Side-chain swaps in a minibinder against a CinA-like protein

An isoleucine on an exposed strand of the CinA-like protein lay at the center of the site addressed by an 83-residue minibinder. Its backbone offered hydrogen bonds to a binder strand, while its side chain offered a nonpolar surface to nearby aromatic rings. All structures and binding outcomes described here were predicted by computation, and none was measured.

Target sequence: MSKTSQRDLLRLSSRLGYLLNERGLSIATAESCTGGLLSHILTGVSGSSGYFIGGVIAYSNHIKELFLGVSENTLIGFGAVSEQTAIEMAKGISEKFNTSIGISTTGIAGPSGGTLEKPVGLVWIGIHYQNETQAFECHFKGERNAVKAATVKEILTRLLNILDASE

Starting binder sequence: SDELLDALERLAQAAADGDEEAVEELLEEAEELLRERFGPGMQLLYAGHNGRPIYAFFDPDDPDFDFDEDDFADYVENLNASQ

Modelled complex:
């Protein structure tokens, strides 16, 4: 990931942090495919401990079940990279840390791990806010680090839009 | 009363208290519980950001493994600098 990309992400994160602080909102993260990059960008803003409460990086389905409460039936029936898993991860992390917002990432950053049905670059983003949990299907291009960075940018952009719309 | 989840909670509290000896002991305890339950390859990395816990759980032998320890080390370093 280039320095310019990271600067752009930190700028978005700083804008988000201002809104989170202003509204007294808190956030927690459950990362799989982003490997900690989302947490890194969120905490890279001075004063982020005011809204960032905690996070987990969980590649194992066992940890998704134990820590996040993702159901075994969801993992067997839909897989770790799926809409339902992203929803359950985002809700689970928000409940674990008692936060206003829970964010999840699960996907295939590559270079391996893809299938015809779930190709490299497929990422599901989960957002839990105001007792609603939604997931978003994304298809990013580029190498592993580009997929991770695009995922984080999409999350920050969506959160900014959500918070701007809700006033 | 999950023993592993309890150990992780105590780890976060010990880190927030600045009790380095307790952090080392609780990390060892949590890793033992993790490996007993999920296999000898399971690993735990912990980072505290102003008392805000971040837990990374991974198994390098997991075919779905997509974790880069260098990324996590950079992340921990940036956490400490962001204070």
């Amino acid at each position: 990931m280039s320095k310019t990309s990271q600067r752009d992400l930190l700028r978005l994160s700083s804008r988000l942090g201002y809104l989170l602080n202003e509204r007294g909102l808190s956030i927690a993260t459950a990362e799989s495919c982003t490997g900690g990059l989302l947490s890194h960008i969120l905490t890279g803003v001075s004063g982020s401990s005011g809204y960032f409460i905690g996070g987990v990086i969980a590649y194992s389905n066992h940890i998704k079940e134990l820590f996040l409460g993702v159901s075994e039936n969801t993992l067997i029936g839909f897989g770790a990279v799926s809409e339902q898993t992203a929803i359950e991860m985002a809700k689970g992390i928000s409940e674990k840390f008692n936060t206003s917002i829970g964010i999840s990432t699960t996907g295939i950053a590559g270079p391996s791990g893809g299938t015809l049905e779930k190709p490299v670059g497929l990422v599901w983003i989960g957002i839990h806010y105001q007792n609603e949990t939604q997931a978003f299907e994304c298809h990013f291009k580029g190498e592993r680090n580009a997929v991770k960075a695009a995922t984080v940018k999409e999350i920050l952009t969506r959160l900014l839009n959500i918070l701007d719309a809700s006033e | 009363s999950d023993e592993l989840l309890d150990a992780l909670e105590r780890l976060a509290q010990a880190a927030a208290d600045g009790d380095e000896e307790a952090v080392e002991e609780l990390l060892e305890e949590a890793e033992e519980l993790l490996r007993e339950r999920f296999g000898p390859g399971m690993q735990l990395l912990y980072a505290g950001h102003n008392g805000r816990p971040i837990y990374a759980f991974f198994d390098p032998d997991d075919p779905d493994f997509d974790f880069d320890e260098d990324d996590f080390a950079d992340y921990v370093e940036n956490l400490n600098a962001s204070q």

In the starting model, binder residues Pro53, Tyr55 and Phe57 paired through their backbones with target Gly55 and that isoleucine, Ile57. On one side, the binder's first two helices covered target Ile63, Leu66 and Phe67. On the other, its third helix lay against target Ser39, His40 and Thr43, and the preceding loop reached target Tyr59 and Arg144. Each mutant carried a single swap in the binder and was compared with the template, meaning the best design up to that point.

Y55F, in the binder's second strand, was computed to be neutral, and the starting design remained the template. Phenylalanine kept the backbone hydrogen bonds to target Gly55 and Ile57 but lost the tyrosine's contact with target Phe67. Elsewhere, binder Phe65 met target Tyr59, binder Tyr75 traded target Ser39 and His40 for Gly35, and binder Asp66 lost its backbone hydrogen bond to target Arg144. The strand pairing apparently had no need of the hydroxyl.

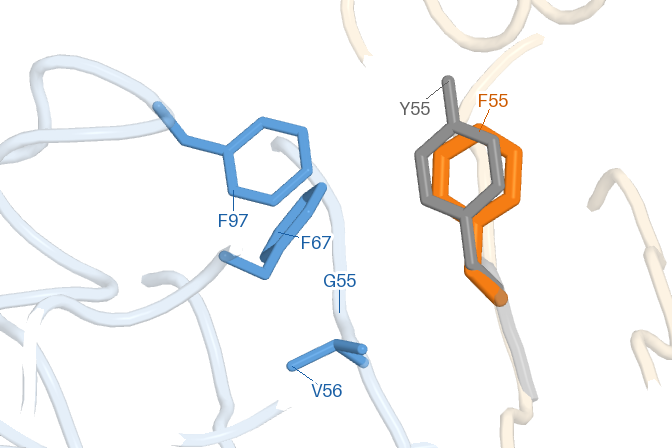
Y55F is shown with the old side chain in gray, the new one in orange, and target Gly55, Val56, Phe67 and Phe97 in blue. In every panel, a dashed line is a polar contact in that particular model; the text follows the consensus of the predictions, so the two can differ.

Y46F, in the first strand, was expected to enhance affinity, and this mutant became the template. Neither ring made a lasting contact with the target, so the contacts did not explain the gain. Removing a hydroxyl may have suited the binder's own packing.

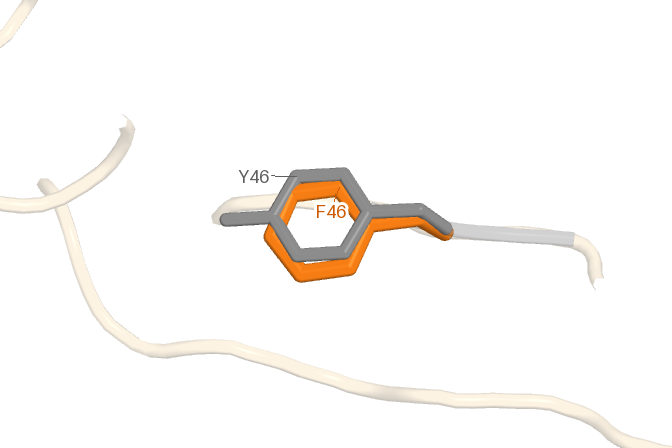
The Y46F swap is shown, with no target residue near enough to be drawn.

The L5Y mutant underperformed in silico and was set aside. Leu5, in the binder's first helix, had rested against target Leu66 and Phe67, whereas tyrosine reached only Phe67. Binder Leu4 also lost target Leu66, binder Tyr55 lost target Phe67, and the salt bridge from binder Asp66 to target Arg144 disappeared, although binder Tyr75 gained target Gly35. A larger ring with a polar tip probably fitted this nonpolar patch less well than leucine.

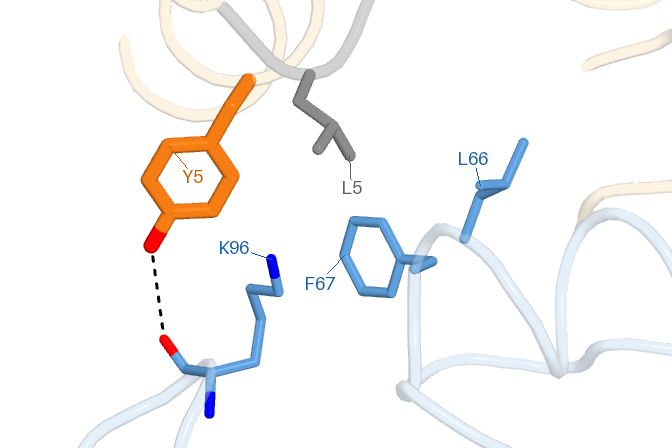
L5Y is shown beside target Leu66, Phe67 and Lys96.

In the second helix, R37F was computed to be unfavorable, and the template kept its arginine. Arg37 had only grazed target Leu66, and phenylalanine found no regular partner on the target. So small a contact hardly accounted for the result, though a charged residue may simply have suited this helix position better than a hydrophobic ring.

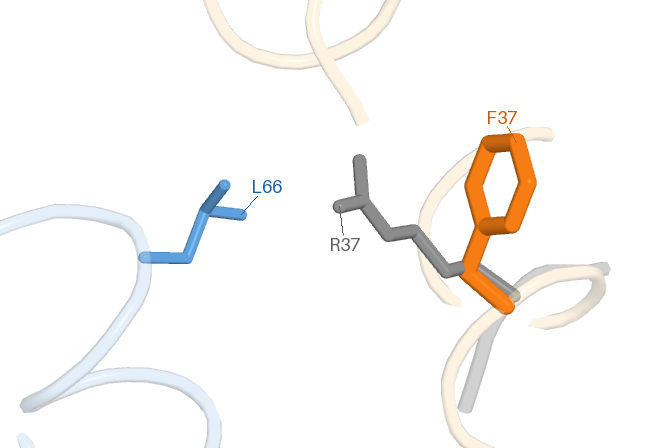
R37F is shown near target Leu66.

D66K, a charge reversal in the loop before the third helix, was expected to leave affinity about the same and was not adopted. Asp66 had leaned on target Tyr59, formed a salt bridge with target Arg144, and hydrogen-bonded to both through its backbone. Lysine retained only the backbone bond to Arg144. The salt bridge therefore seemed to contribute little, as is common for ion pairs open to water.

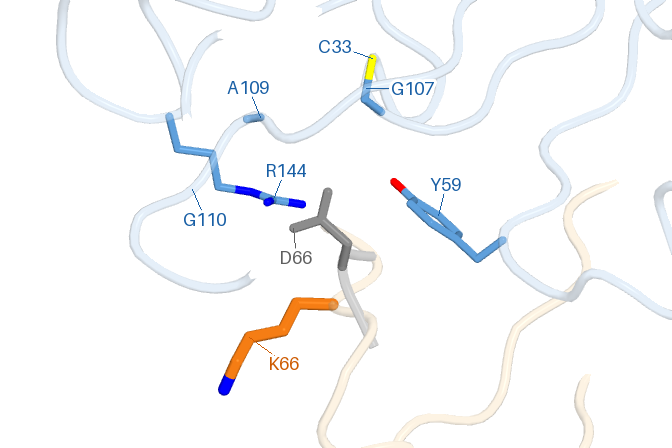
D66K is shown among target residues including Cys33, Tyr59 and Arg144.

The D66E mutant performed on a par with the template in silico, so aspartate stayed. Glutamate preserved the charge with a longer reach, yet it gave up the contacts with target Tyr59 and Arg144 and merely brushed target Ser112 and Gly113. Together with the lysine mutant, it suggested that neither charge nor exact length was decisive at this position.

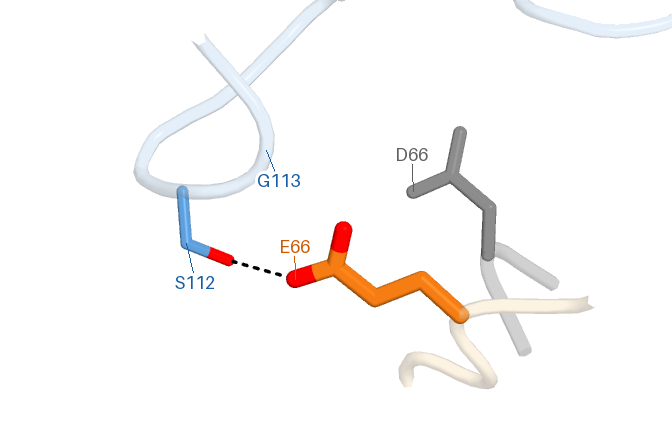
D66E is shown near target Ser112 and Gly113, with the old binder laid onto the new pose.

Shortening a side chain of the second helix with L34A was computed to make little difference, and the template was unchanged. Leucine had made a marginal contact with target Ile63, which alanine could not maintain. Binder Arg37 meanwhile settled against target Leu66, possibly offsetting a loss that was small to begin with.

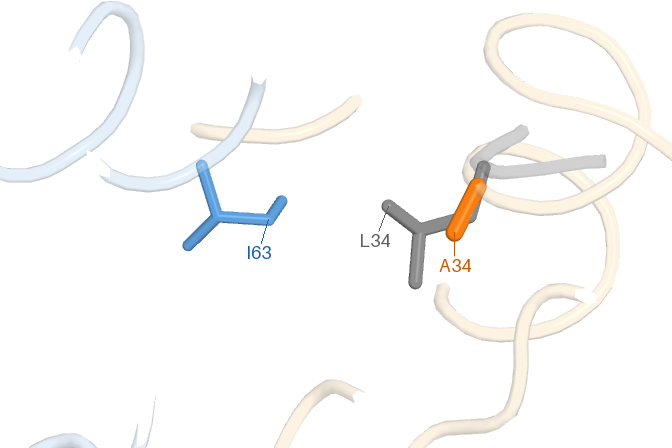
L34A is shown beside target Ile63.

R52P, in the loop leading into the second strand, left the expected affinity essentially unaltered and was not carried forward. Arginine had hydrogen-bonded to the backbone of target Ser49 and Phe52 while lying against those residues and Ile53. Proline kept the packing without the hydrogen bonds, and binder His49 lost touch with target Thr43. The polar end of the arginine thus appeared dispensable.

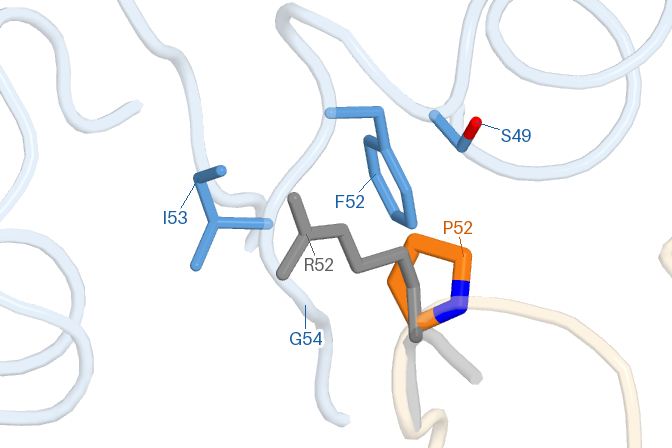
R52P is shown with target Ser49, Phe52, Ile53 and Gly54.

Near the end of the third helix, L79E was computed to be neither favorable nor unfavorable, and leucine was retained. Leu79 had only skimmed target Thr43 in this template, and glutamate made no persistent contact. A peripheral position could plausibly accept a charge by leaving it in solvent.

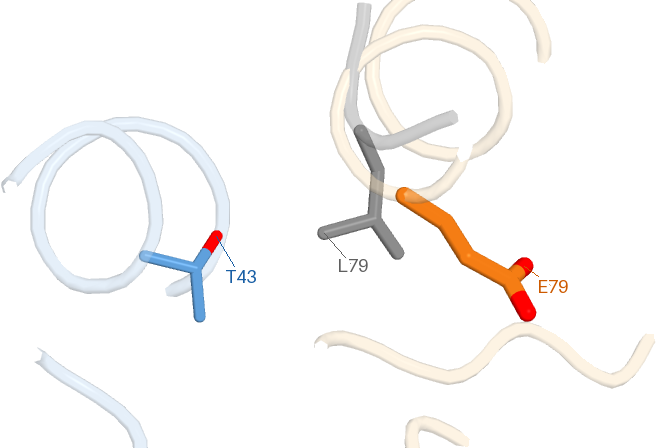
L79E is shown near target Thr43.

The Y75V mutant, also altered in the third helix, outperformed the template in silico and replaced it, with Y46F still in place. Tyrosine had lain against target His40, whereas valine held no steady target contact in this model. The hydrogen bond from binder Arg52 to the backbone of target Phe52 was lost as well. No new contact explained the improvement, but a smaller side chain may have let the helix sit more comfortably against the target.

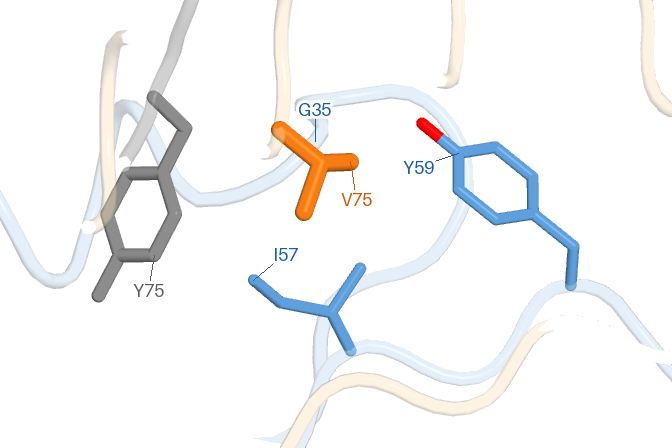
Y75V is shown with target Gly35, Ile57 and Tyr59, the old binder being overlaid on the new pose.

A56V, in the second strand, was expected to have no appreciable effect on affinity, and the template stood. Both alanine and valine touched target Ile57, and neighboring binder Tyr55 picked up a contact with target Phe97. There seemed to be room for a branched side chain here, but little reward for supplying one.

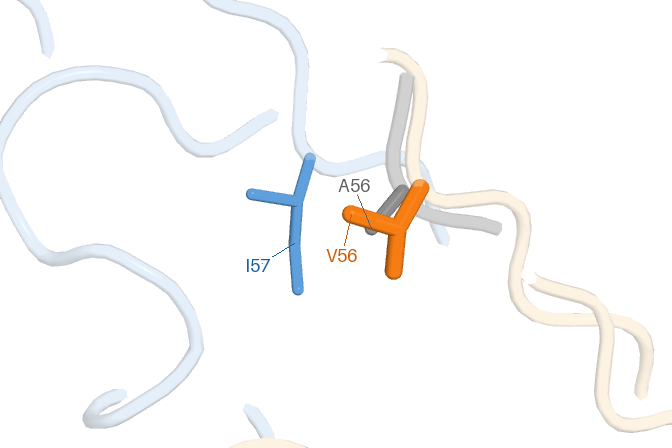
A56V is shown against target Ile57.

The loop swap D62S was computed to be neutral and was left behind. Neither aspartate nor serine engaged the target consistently, which suggested that this negative charge played little part in recognition.

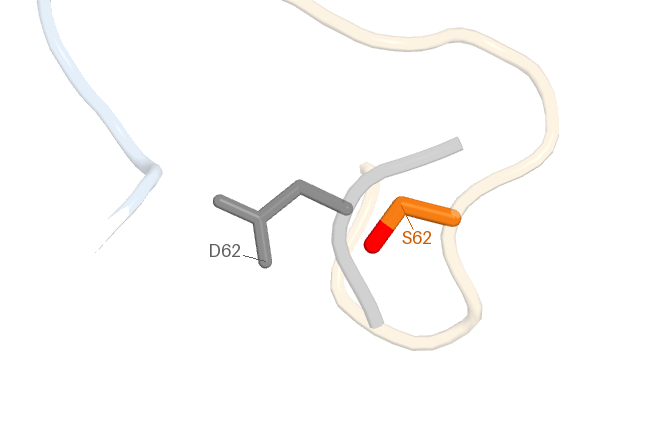
D62S is shown with the old binder laid onto the new pose and no target residue close enough to draw.

With R52M, the binder roughly matched the template in silico, and arginine was kept. In this template Arg52 lay against target Ser49, Phe52 and Ile53. Methionine held on to Ser49 and Phe52 and exchanged Ile53 for target Thr43 and Ser48. Arginine, proline and methionine all covered Ser49 and Phe52, which may be why such different residues served about equally.

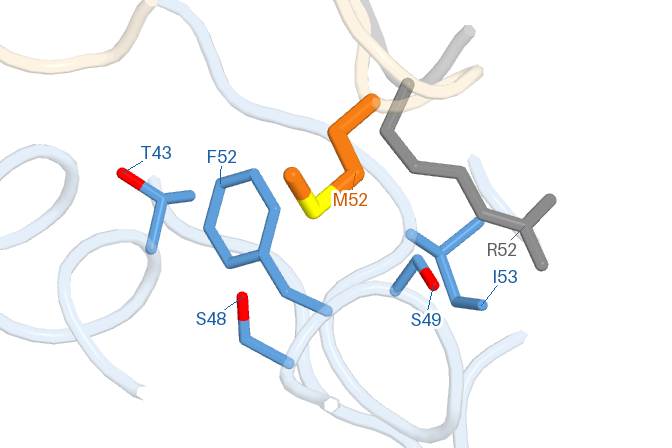
R52M is shown among target Thr43, Ser48, Ser49, Phe52 and Ile53.

I54T, at the start of the second strand, was expected neither to enhance nor to reduce affinity and was not taken up. Isoleucine had touched target Phe52, and the smaller threonine touched target Gly55 instead. Both residues branch at the beta carbon and favor strands, so the shared shape may have mattered more than the difference in polarity.

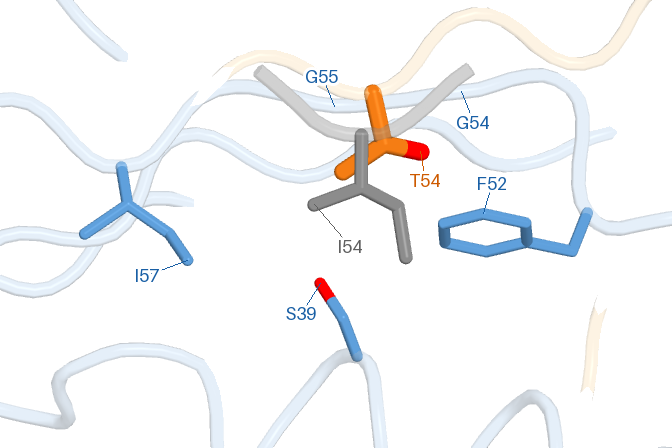
I54T is shown with target Ser39, Phe52, Gly54, Gly55 and Ile57.

The D62Q mutant came out level with the template in silico and did not displace it. Glutamine, like aspartate and serine at this loop position, formed no stable contact with the target. Polar residues of different length and charge appeared interchangeable there.

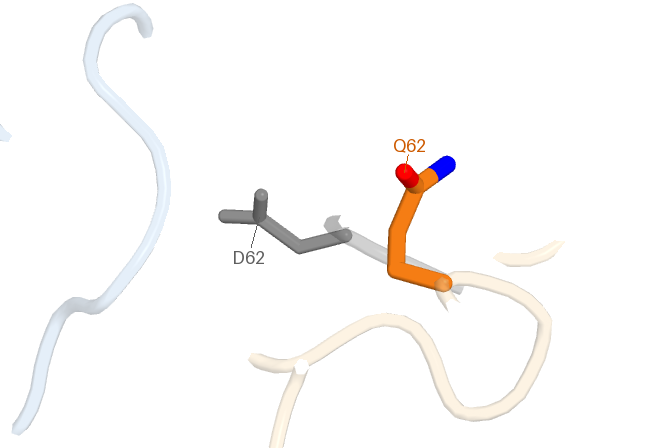
D62Q is shown with the old binder overlaid on the new pose and no target residue within drawing range.

F65D, further along the same loop, was computed to be favorable and joined Y46F and Y75V in the template. Phenylalanine and aspartate both rested against target Tyr59, so a change of partner was not the explanation. Aspartate may have been better solvated at the rim of the interface, or better suited to the shape of the loop. It formed no salt bridge with the target in the model.

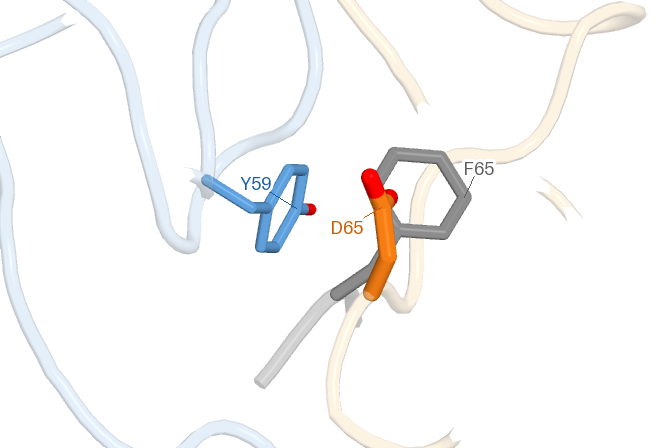
F65D is shown beside target Tyr59, with the old binder laid onto the new pose.

In the second strand, F57I produced no clear change in expected affinity, and phenylalanine remained. The ring had spanned target Val56, Ile63 and Phe67. Isoleucine reached only Ile63 but preserved the backbone pairing with target Ile57, while the backbone of binder Gln83 gained a hydrogen bond to target Ser49. A smaller hydrophobic residue apparently sufficed with the strand pairing intact.

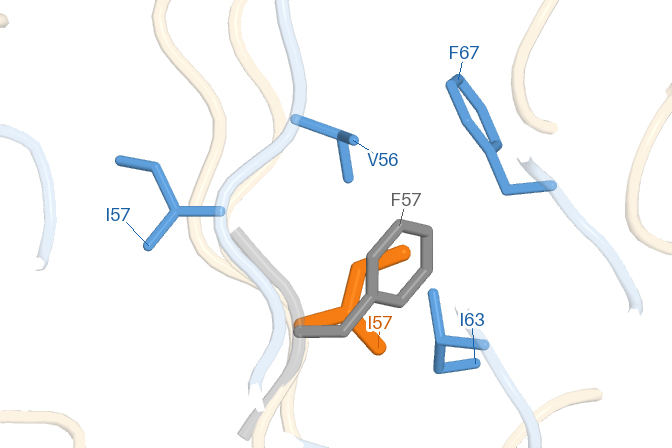
F57I is shown with target Val56, Ile57, Ile63 and Phe67.

L79A was computed to be about neutral and was not incorporated. Leucine in this template sat against target Thr43, and alanine lost that contact. Binder His49 gained contacts with target Thr43 and Ser49 and a hydrogen bond to target Ser48, while binder Arg52 lost its own bond to Ser48 and binder Val75 parted from target Ser39. As with glutamate earlier, the leucine seemed replaceable.

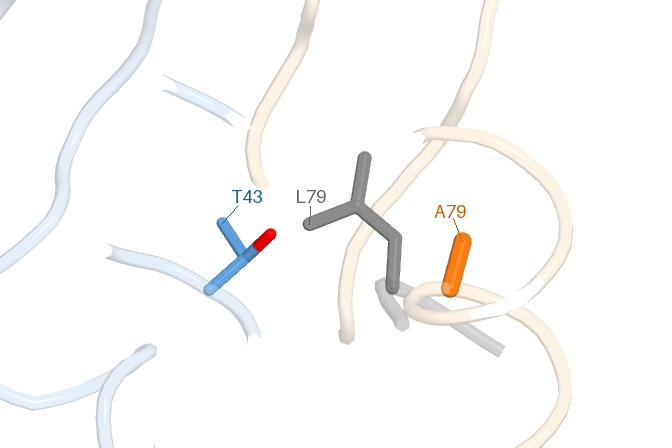
L79A is shown next to target Thr43.

The best design overall combined Y46F, Y75V and F65D. It outperformed the starting design in silico by a wide margin, and its interface was predicted with confidence.

Final binder sequence: SDELLDALERLAQAAADGDEEAVEELLEEAEELLRERFGPGMQLLFAGHNGRPIYAFFDPDDPDDDFDEDDFADVVENLNASQ

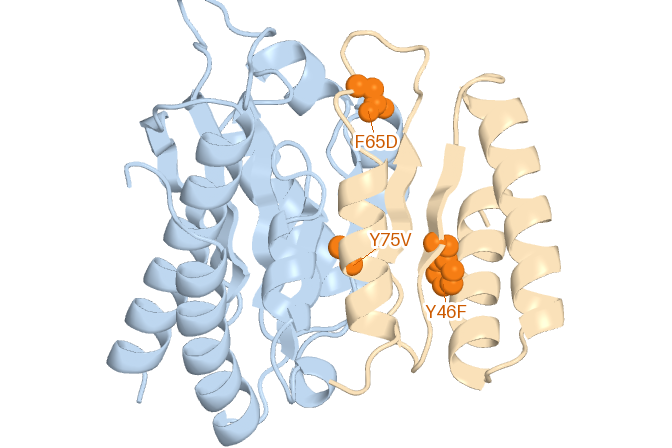
The whole final complex is shown with the target in pale blue, the binder in pale orange, and the side chains that differ from the start as orange spheres.

Taken together, the predictions favored a binder that paired its backbone at positions 53, 55 and 57 with target Gly55 and Ile57. Nonpolar side chains surrounded this pairing, with binder Ala56, Phe67 and Phe72 gathered around target Ile57, although the two rings were never varied. The strand itself tolerated threonine at 54, phenylalanine at 55, valine at 56 and isoleucine at 57 as single swaps. Beside it, the target patch of Ile63, Leu66 and Phe67 was covered by binder Leu4, Leu5, Leu8, Phe38, Met42 and Phe57.

Along the third helix, the models preferred a compact valine to tyrosine at position 75. In the final complex Val75 did reach target Gly36, Ser39 and His40, while binder Asn78 hydrogen-bonded to target His40 and Thr43 and binder Asp71 formed a salt bridge with target Lys148. The predictions also favored aspartate over phenylalanine at binder position 65, next to target Tyr59, and phenylalanine over tyrosine at 46, away from the interface. They were largely indifferent to the swaps tried at binder positions 34, 52, 62, 66 and 79. What they argued against was aromatic bulk on the flanks of the paired strand, namely tyrosine at binder positions 5 and 75 and phenylalanine at 37 and 65.